# Mutating an antibody against a fibronectin type III domain protein

A phenylalanine sits on a loop of the target, a fibronectin type III domain protein from Archangiaceae, offering its aromatic ring to an antibody Fv. All structures and binding effects described here were computed, not measured, and may be mistaken.

Target sequence: MDNLGPTVAITSPANGSSVFLSTAIQATAADNNAVTQVVFYDGATVIGTDTSAPYSLNWSTLFVSKGQHTLTARATDSAGNVTTSAPVVVTVH

Starting antibody: VH: QVQLVQSGAEVRKPGASTKVSCKASGYNITDNPIHWVRQAPGQGLEWMGIILREDGFTTYAQKLQGRVTMTRDTSTSTVYMELSSLRSEDTAVYYCARMDKSDNPQDVYLAYWGQGTLVTVSS VL: QSVLTQPSSVSGTPGQRVTISCSGSSSIMGGLTINWYQQLPGTAPKLLIYGNNKRPSGVPDRFSGSKSGTSASLAISGLQSEDEADYYCAAWDVSLNRVVFGGGTKLTVL

Computed backbone of the complex, before any changes:
Amino acid sequence: MDNLGPTVAITSPANGSSVFLSTAIQATAADNNAVTQVVFYDGATVIGTDTSAPYSLNWSTLFVSKGQHTLTARATDSAGNVTTSAPVVVTVH
Amino acid sequence: QVQLVQSGAEVRKPGASTKVSCKASGYNITDNPIHWVRQAPGQGLEWMGIILREDGFTTYAQKLQGRVTMTRDTSTSTVYMELSSLRSEDTAVYYCARMDKSDNPQDVYLAYWGQGTLVTVSS
Amino acid sequence: QSVLTQPSSVSGTPGQRVTISCSGSSSIMGGLTINWYQQLPGTAPKLLIYGNNKRPSGVPDRFSGSKSGTSASLAISGLQSEDEADYYCAAWDVSLNRVVFGGGTKLTVL
């Protein structure tokens, strides 16, 4: 059976929410071949990688600019297929 | 050279307030958070709170909430910590410290410390 | 009950290697980077190690840090009398949104 590529979504924080100081960014990812990593992004910048479920990143905003930030997660499976999540836009205070 | 120079030692009575200053030089104080940390005689380090870099947002240790206020004056490059309703257990050396980060923004640390200000609360 | 636990004291003689441990729960230690501060008697703390194992400029390479599982460690090789101090591990705790300090370890050089 052909690999269908991974599914991936950021589950926390919620789209449109506010972030103070630090937050956990959480993602789900699934595939019929093993998910080998989830990479978290703020815009184009990698902010962390998690190689085992549950996929999460403790994201410190202490040095992040105030205002809107677009978060995505990118999942890779063992066959090398890559999927990027829908964006989650947060406001950093 | 980054330096944090604090105001001098104080003696206060219970119920009074104290305001400790921390004058920064060698950088723009809106570039880095400033933390306040205190140390009672013979005890370890206790985190009090943080003032954030851009907008000066503050958050404090829960046990001090309602008694502590941290402010800054960018025109004088000075951060202040005010502690009200003083008790004898507030006797401590009070430090300001600048937080830095590495290339990894999760990797944060207190890179520069003021010399400390002894505040003694006695009746 | 510190989030980060250290022994209250350690001792050694000049020239020896000593280690100071810093431990926490797996859920906390897995997500934190550990810093170490040296506090000489009567002075402010000084950053000794950041990012688990990195030395700031001016810190001798006989000081080293490591982190594995639920434990972090500060090692001091070639122990000198001037290393007699209190040592604190610390981290920014994302879930608590604050700095957490270990209880401190007094190093005595015999």
């Amino acid at each position: 059976m052909d690999n269908l590529g991974p599914t991936v979504a950021i589950t926390s924080p919620a789209n449109g929410s506010s972030v103070f100081l630090s937050t956990a960014i959480q993602a789900t990812a699934a595939d019929n071949n093993a998910v080998t990593q989830v990479v978290f992004y703020d815009g184009a910048t990698v902010i962390g990688t998690d190689t085992s479920a549950p996929y999460s990143l403790n994201w410190s905003t202490l040095f992040v600019s105030k205002g809107q930030h677009t978060l995505t997660a990118r999942a890779t499976d063992s066959a090398g297929n890559v999927t990027t999540s829908a964006p989650v836009v947060v406001t950093v205070h | 050279q980054v330096q944090l120079v604090q105001s001098g030692a104080e003696v206060r009575k219970p119920g009074a307030s104290t305001k400790v200053s921390c004058k920064a030089s060698g950088y723009n104080i809106t570039d880095n958070p400033i933390h306040w940390v205190r140390q009672a005689p013979g005890q370890g380090l206790e985190w009090m709170g943080i003032i954030l870099r851009e907008d000066g947002f503050t958050t404090y240790a829960q046990k001090l909430q309602g008694r502590v206020t941290m402010t800054r004056d960018t025109s004088t490059s000075t951060v202040y910590m005010e502690l009200s309703s003083l008790r004898s257990e507030d006797t401590a050396v009070y430090y300001c410290a600048r937080m830095d980060k590495s290339d990894n923004p999760q990797d944060v640390y207190l890179a520069y410390w003021g010399q400390g200000t002894l505040v003694t609360v006695s009746s | 009950q510190s989030v980060l636990t250290q022994p209250s004291s350690v001792s050694g003689t000049p020239g020896q290697r000593v280690t100071i441990s810093c431990s926490g729960s797996s859920s906390i230690m897995g997500g934190l980077t550990i810093n170490w501060y040296q506090q000489l008697p009567g002075t402010a703390p000084k950053l000794l190690i950041y990012g688990n194992n990195k030395r700031p400029s001016g810190v001798p390479d006989r000081f080293s840090g490591s982190k594995s599982g639920t434990s972090a460690s500060l090692a001091i090789s070639g122990l000198q009398s001037e290393d007699e101090a209190d040592y604190y591990c610390a981290a920014w705790d994302v879930s608590l949104n604050r700095v957490v300090f270990g209880g401190g370890t007094k190093l005595t050089v015999l």

Numbering runs sequentially along each chain rather than following an antibody scheme.

At the start, that ring, target Phe63, lay against heavy-chain Pro33, Arg53, Met99, Lys101 and Val108. Heavy-chain CDR-H2 also reached target Phe20, Leu21 and Lys66, while light-chain CDR-L3 met target Ser22, Asn58 and Leu62. Each trial mutated the working design, meaning the best so far, and was compared with it.

## Trial 1: heavy-chain Glu54Gly + light-chain Val94Thr

What these mutations produced was essentially unaltered predicted binding. In CDR-H2, glycine gave up a faint contact with target Lys66. In CDR-L3, threonine, similar in shape to valine, stayed against target Ser22 and Asn58 but left Thr23. The lost contacts apparently mattered little, and the starting antibody remained the working design.

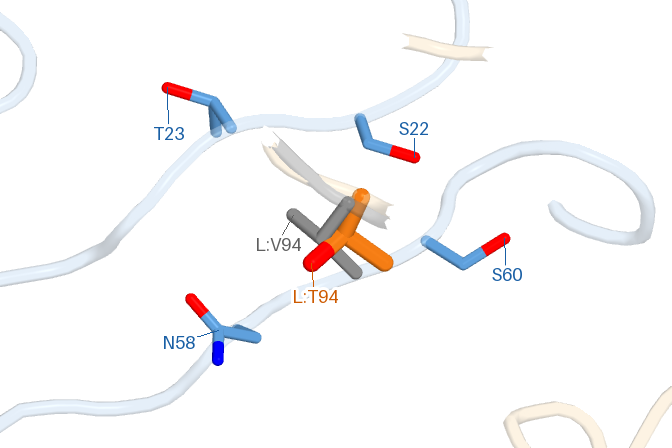
Light-chain Val94Thr, old side chain gray and new orange, with target Ser22, Thr23, Asn58 and Ser60 in blue. Only one of the repeated predictions is pictured each time, with dashes for its possible hydrogen bonds; the description keeps to bonds found in a majority of the models.

## Trial 2: heavy-chain Arg53Asn + light-chain Gly31Phe

Computationally, this variant bound less well than the working design and was dropped. Asparagine lost arginine's packing and backbone hydrogen bond to target Phe63, while the CDR-L1 phenylalanine engaged target Asn58. The antibody shifted, and heavy-chain Pro33 and Met99 also left target Phe63, probably outweighing the new contacts.

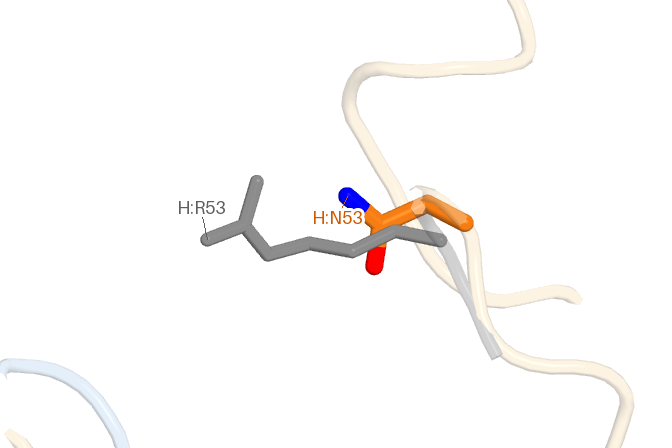
Heavy-chain Arg53Asn, with the old binder laid onto the new pose and no target residue near enough to draw.

## Trial 3: heavy-chain Val108Leu + light-chain Trp92Phe

The predicted verdict on this pair was stabilizing, and it entered the working design. The longer CDR-H3 leucine still met target Phe63. The smaller CDR-L3 ring kept target Leu62 but gave up a hydrogen bond to target Ser22. A better hydrophobic fit is plausible, though neither mutation was tested alone.

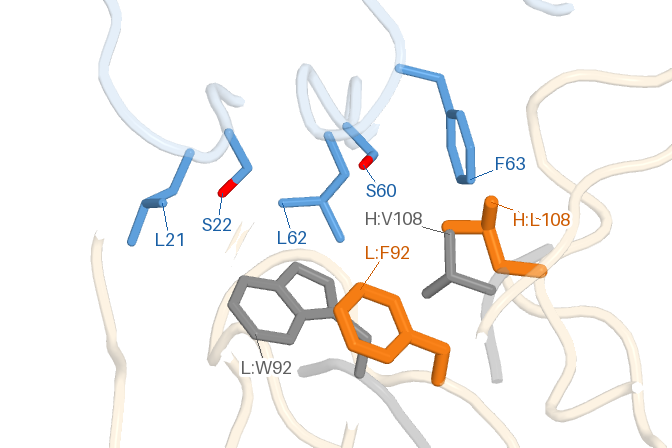
Light-chain Trp92Phe + heavy-chain Val108Leu, with target Leu21, Ser22, Ser60, Leu62 and Phe63.

## Trial 4: heavy-chain Lys101Glu + light-chain Val94Ile

Consider this pair, which greatly worsened predicted binding and was discarded. The CDR-H3 lysine had rested on target Phe63, whereas glutamate met Leu62. Isoleucine lacked valine's backbone hydrogen bond to target Ser22. The antibody moved, pulling heavy-chain Pro33 and Met99 off the target's ring, a likely source of the loss.

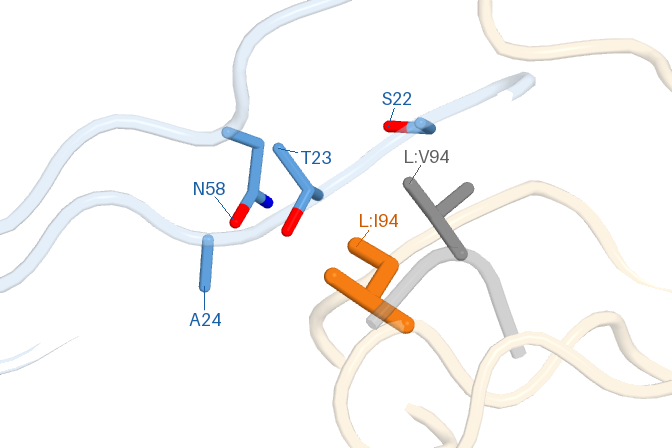
Light-chain Val94Ile near target Ser22, Thr23, Ala24 and Asn58, with the old binder laid onto the new pose.

## Trial 5: heavy-chain Asn32Trp + Asp55Phe

These mutations produced far weaker predicted binding and were not kept. Heavy-chain Asn32, in CDR-H1, had grazed target Phe63, and heavy-chain Asp55 had formed a salt bridge with target Lys66. Phenylalanine cannot supply that charge, but the variant could not be placed reliably, so the cause remained uncertain.

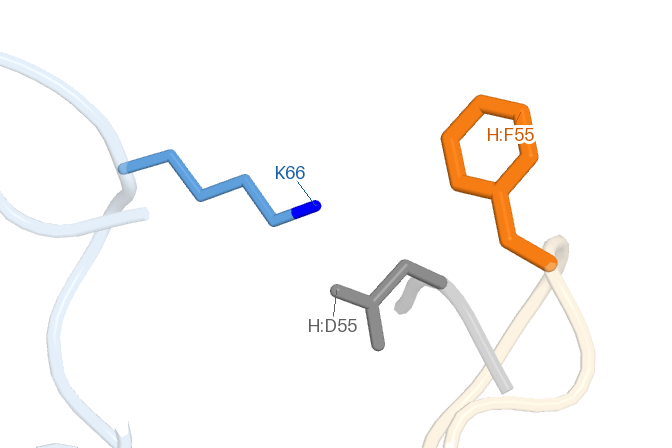
Heavy-chain Asp55Phe near target Lys66, with the variant laid onto the earlier pose.

## Trial 6: heavy-chain Asn32Tyr + Leu52Phe + Met99Glu

In the modelling, this variant compared very unfavorably with the working design and was set aside. Heavy-chain Leu52 and Met99 had touched target Leu62, with the methionine also covering Phe63. Extra bulk and a charge beside that hydrophobic patch may have been disruptive, but no trustworthy complex emerged to show it.

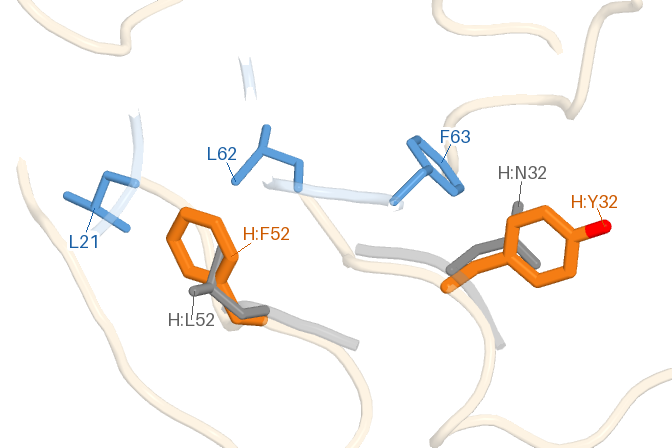
Heavy-chain Leu52Phe + Asn32Tyr near target Leu21, Leu62 and Phe63, with the variant laid onto the earlier pose.

## Trial 7: heavy-chain Asp100Phe + Pro105Met + light-chain Val94Ile

The computed verdict was strongly destabilizing, so the working design stood. In CDR-H3, phenylalanine only brushed target Phe63, as aspartate had, and methionine lost proline's contact with target Ile47. Hydrogen bonds from light-chain position 94 to target Ser22 and from heavy-chain Arg53 to target Leu62 also disappeared. These losses may have added up.

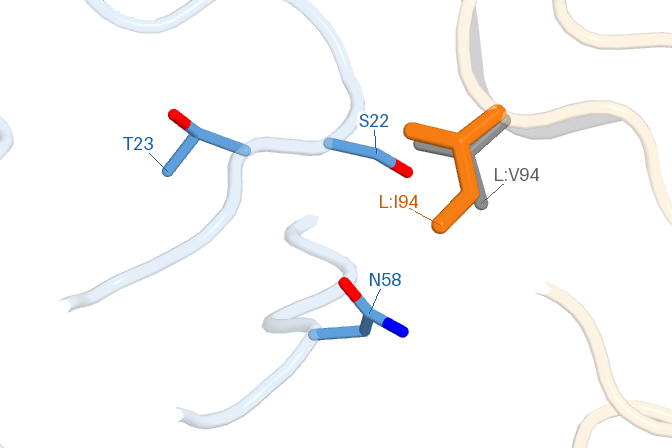
Light-chain Val94Ile near target Ser22, Thr23 and Asn58, with the old binder laid onto the new pose.

## Trial 8: heavy-chain Pro105Trp + light-chain Asn97Ile

Take these mutations, which sharply reduced predicted binding and were rejected. Tryptophan kept target Ile47 and added Phe63 and Val64, while the CDR-L3 isoleucine kept target Leu21 and added Leu62. However, the antibody repositioned, and heavy-chain Arg53 traded target Leu62 and Phe63 for Thr61 and His93. The added packing seemingly displaced more useful interactions.

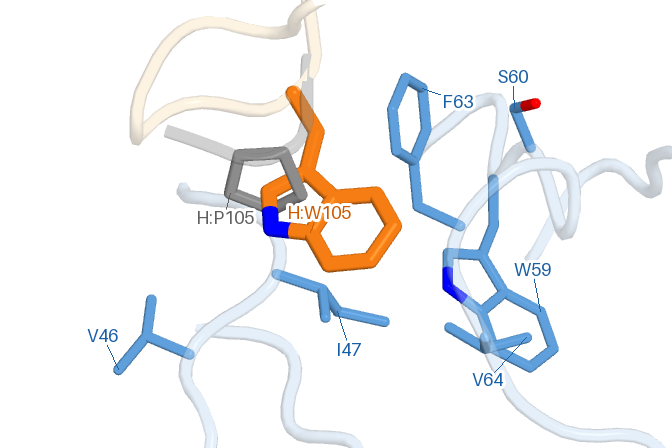
Heavy-chain Pro105Trp, with target Val46, Ile47, Trp59, Ser60, Phe63 and Val64.

## Trial 9: heavy-chain Asp100Phe + light-chain Ser95Glu

What this pair produced was weaker predicted binding, and it was left behind. Phenylalanine again only skimmed target Phe63, and the CDR-L3 glutamate lost serine's marginal contact with target Ser22. Light-chain Phe92 gained target Leu21. These small changes did not explain the decline.

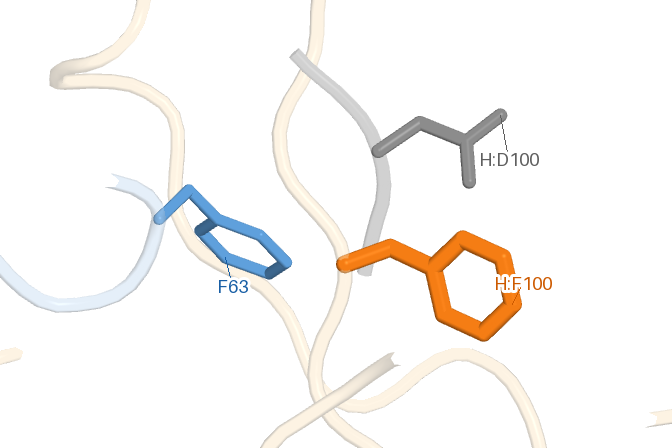
Heavy-chain Asp100Phe, with target Phe63.

## Trial 10: heavy-chain Met99Ile + Gln106Tyr

Computationally, this CDR-H3 variant bound far less well and was dropped. Tyrosine packed against target Ile47 and bonded to its backbone, where glutamine had made only light contact. Isoleucine, branched and shorter than methionine, kept target Phe63 but missed Leu62. Light-chain Val94 also lost its hydrogen bond to target Ser22, so the cost may have extended beyond the mutated loop.

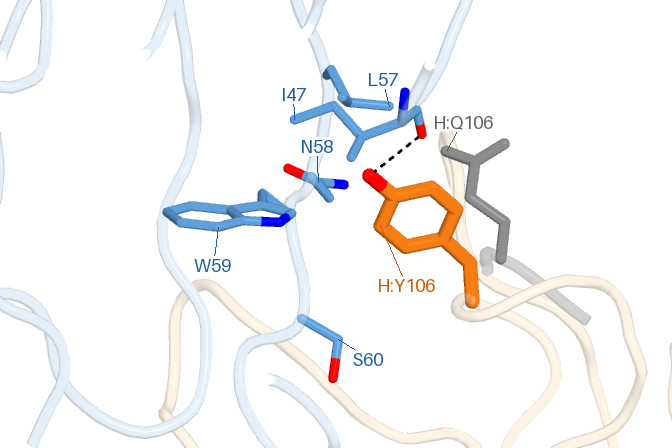
Heavy-chain Gln106Tyr, with target Ile47, Leu57, Asn58, Trp59 and Ser60.

## Trial 11: heavy-chain Pro33Phe + Leu52Ser + light-chain Val94Ala

This combination was predicted to be severely destabilizing and went no further. The proline had met target Phe63, the leucine target Leu62, and the valine target Ser22, Asn58 and Ser60. Resizing them all may have spoiled the fit, but without a dependable pose the new contacts were unknown.

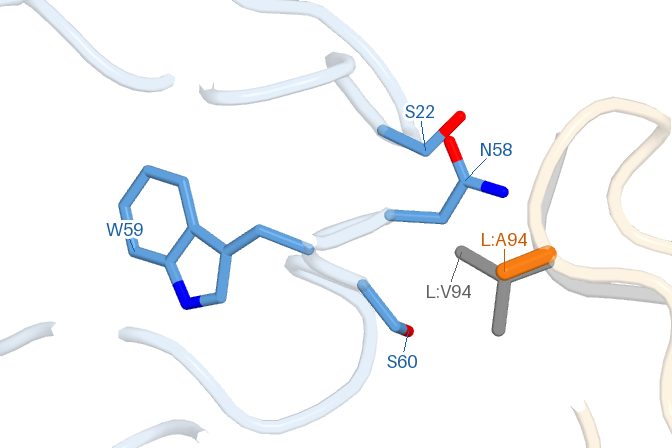
Light-chain Val94Ala near target Ser22, Asn58, Trp59 and Ser60, with the variant laid onto the earlier pose.

## Trial 12: heavy-chain Phe57Tyr + Pro105Tyr + light-chain Gly31Lys

Consider this set, which improved predicted binding and became part of the working design. Heavy-chain Tyr57 kept target Phe20 and added Leu21. Heavy-chain Tyr105 exchanged target Ile47 for Phe63 and Val64, while its neighbor Asn104 bonded to the backbone of target Val46.

Where glycine had made no lasting contact, light-chain Lys31 formed a salt bridge with target Asp50 and a hydrogen bond with target Ser56. Both aromatic packing and charge pairing could have helped, even though heavy-chain Met99 lost target Leu62.

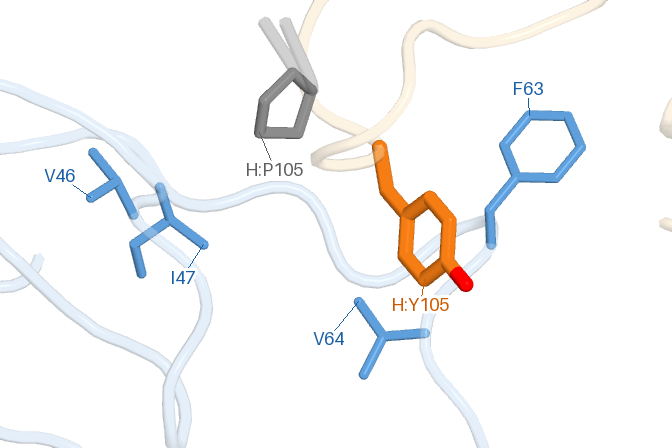
Heavy-chain Pro105Tyr, with target Val46, Ile47, Phe63 and Val64.

## Trial 13: heavy-chain Leu52Thr + Lys101Ser

These mutations produced tighter predicted binding and were carried forward. Threonine only grazed target Leu21 and Leu62, whereas leucine had pressed against the latter. Serine retained lysine's contact with target Phe63, and heavy-chain Met99 regained target Leu62. Smaller side chains may have let the loops settle around the patch.

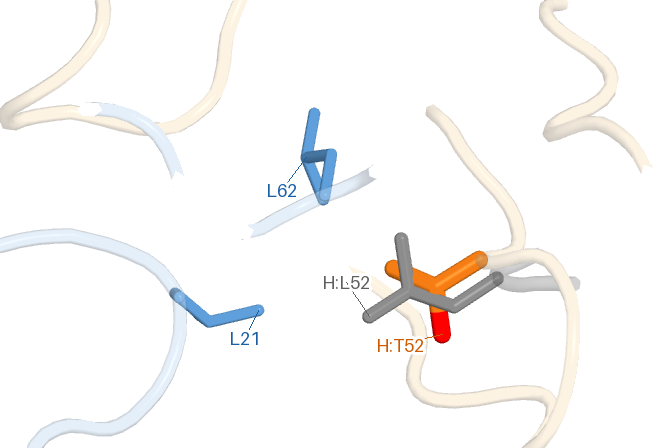
Heavy-chain Leu52Thr, with target Leu21 and Leu62.

## Trial 14: heavy-chain Thr52Leu + Tyr57Phe

With these reversions, the antibody was computed to bind less well, so the working design stayed. Leucine recovered target Leu62, and phenylalanine covered target Phe20 and Leu21 just as tyrosine had. The contacts did not explain the preference for the hydroxyl-bearing pair.

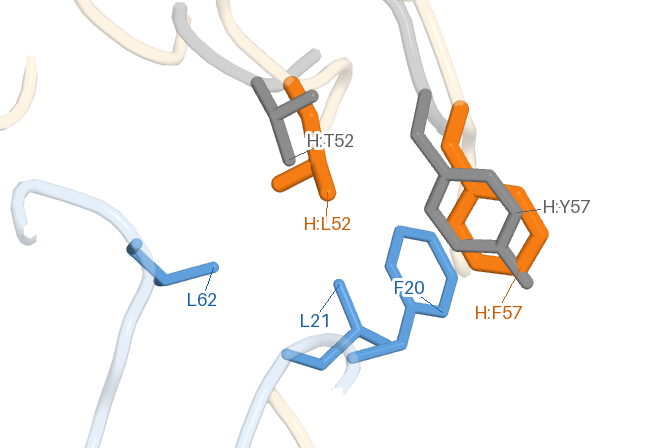
Heavy-chain Tyr57Phe + Thr52Leu, with target Phe20, Leu21 and Leu62.

## Trial 15: heavy-chain Arg53His + Asp55Thr

The predicted verdict here was roughly neutral, and neither mutation was adopted. Histidine preserved the hydrogen bond to the backbone of target Leu62 but not the packing on Phe63. Threonine lost the salt bridge to target Lys66, which heavy-chain Glu54 took over, perhaps compensating.

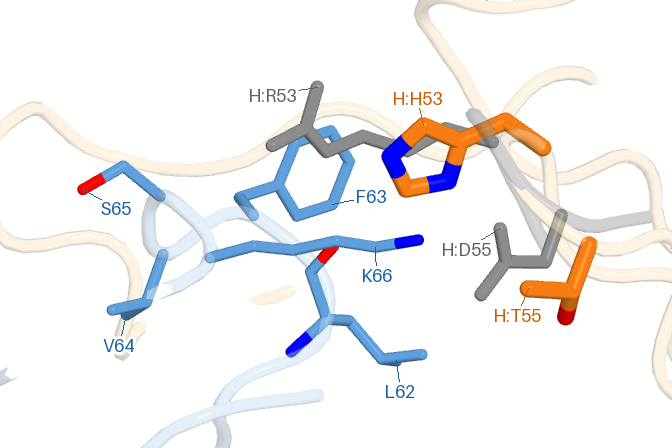
Heavy-chain Arg53His + Asp55Thr, with target Leu62, Phe63, Val64, Ser65 and Lys66.

## Trial 16: light-chain Lys31Gly + Val94Ile

Take this pair, which worsened predicted binding and was not retained. Glycine abandoned target Asp50 and Ser56, while isoleucine kept valine's packing but lost the bond to target Ser22. Heavy-chain Asn104 and Gln106 also lost bonds to the target backbone. A thinner polar network was the likely cost.

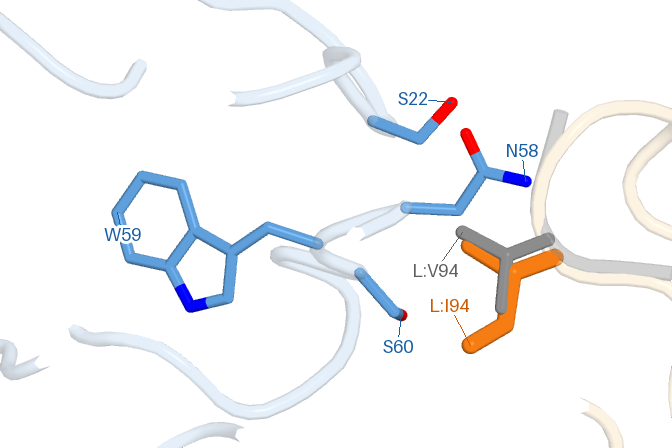
Light-chain Val94Ile, with target Ser22, Asn58, Trp59 and Ser60.

## Trial 17: heavy-chain Pro33Glu + light-chain Ser95Asn

What these mutations produced was much weaker predicted binding, leaving the working design unchanged. Glutamate lost proline's packing on target Phe63, and asparagine brushed target Ala24 instead of Ser22. As the antibody slid, heavy-chain Arg53 left target Phe63 and the salt bridge to target Lys66 broke. A carboxylate probably suited the ring's surroundings poorly.

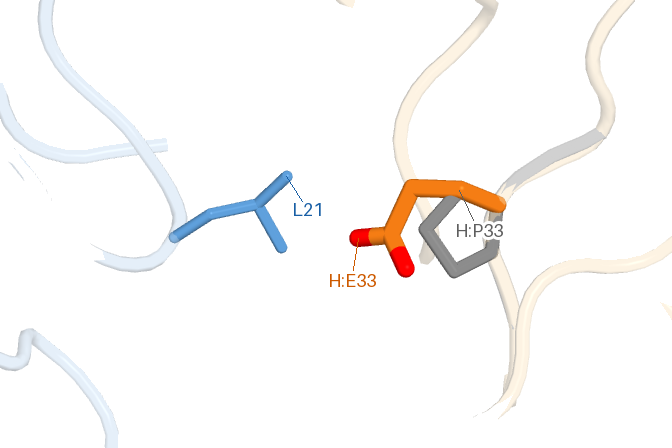
Heavy-chain Pro33Glu near target Leu21, with the old binder laid onto the new pose.

## The resulting antibody

The best design came from trial 13 and was predicted to bind far better than the start, with a confidently modelled interface. It carried heavy-chain Leu52Thr + Phe57Tyr + Lys101Ser + Pro105Tyr + Val108Leu and light-chain Gly31Lys + Trp92Phe.

Final sequence: VH: QVQLVQSGAEVRKPGASTKVSCKASGYNITDNPIHWVRQAPGQGLEWMGIITREDGYTTYAQKLQGRVTMTRDTSTSTVYMELSSLRSEDTAVYYCARMDSSDNYQDLYLAYWGQGTLVTVSS VL: QSVLTQPSSVSGTPGQRVTISCSGSSSIMGKLTINWYQQLPGTAPKLLIYGNNKRPSGVPDRFSGSKSGTSASLAISGLQSEDEADYYCAAFDVSLNRVVFGGGTKLTVL

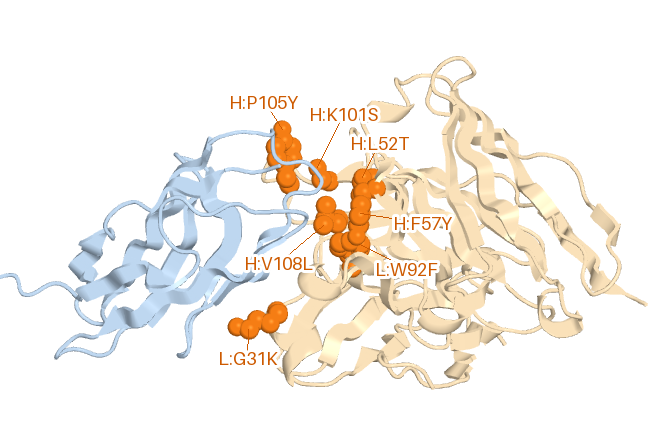
The final complex, target pale blue and binder pale orange, with side chains that differ from the start as orange spheres.

## What this target wants

The predictions favor a largely nonpolar cradle for target Leu62 and Phe63, built from heavy-chain Pro33, Met99, Tyr105 and Leu108 and light-chain Phe92. Beside it, they favor small residues at heavy-chain 52 and 101, a donor at heavy-chain 53 that reaches the target backbone, and heavy-chain Tyr57 over target Phe20 and Leu21.

Around this core, they favor light-chain Lys31 facing target Asp50, a CDR-H2 acid facing target Lys66, light-chain Val94 bonding through its backbone to target Ser22, and heavy-chain Asn104 and Gln106 bonding to the target backbone.

They disfavored variants with glutamate at heavy-chain 33, 99 or 101, aromatics at heavy-chain 32 or 100, or isoleucine at light-chain 94, as well as poses drifting toward target His93. Because mutations always came in groups, each single-position preference remains an inference.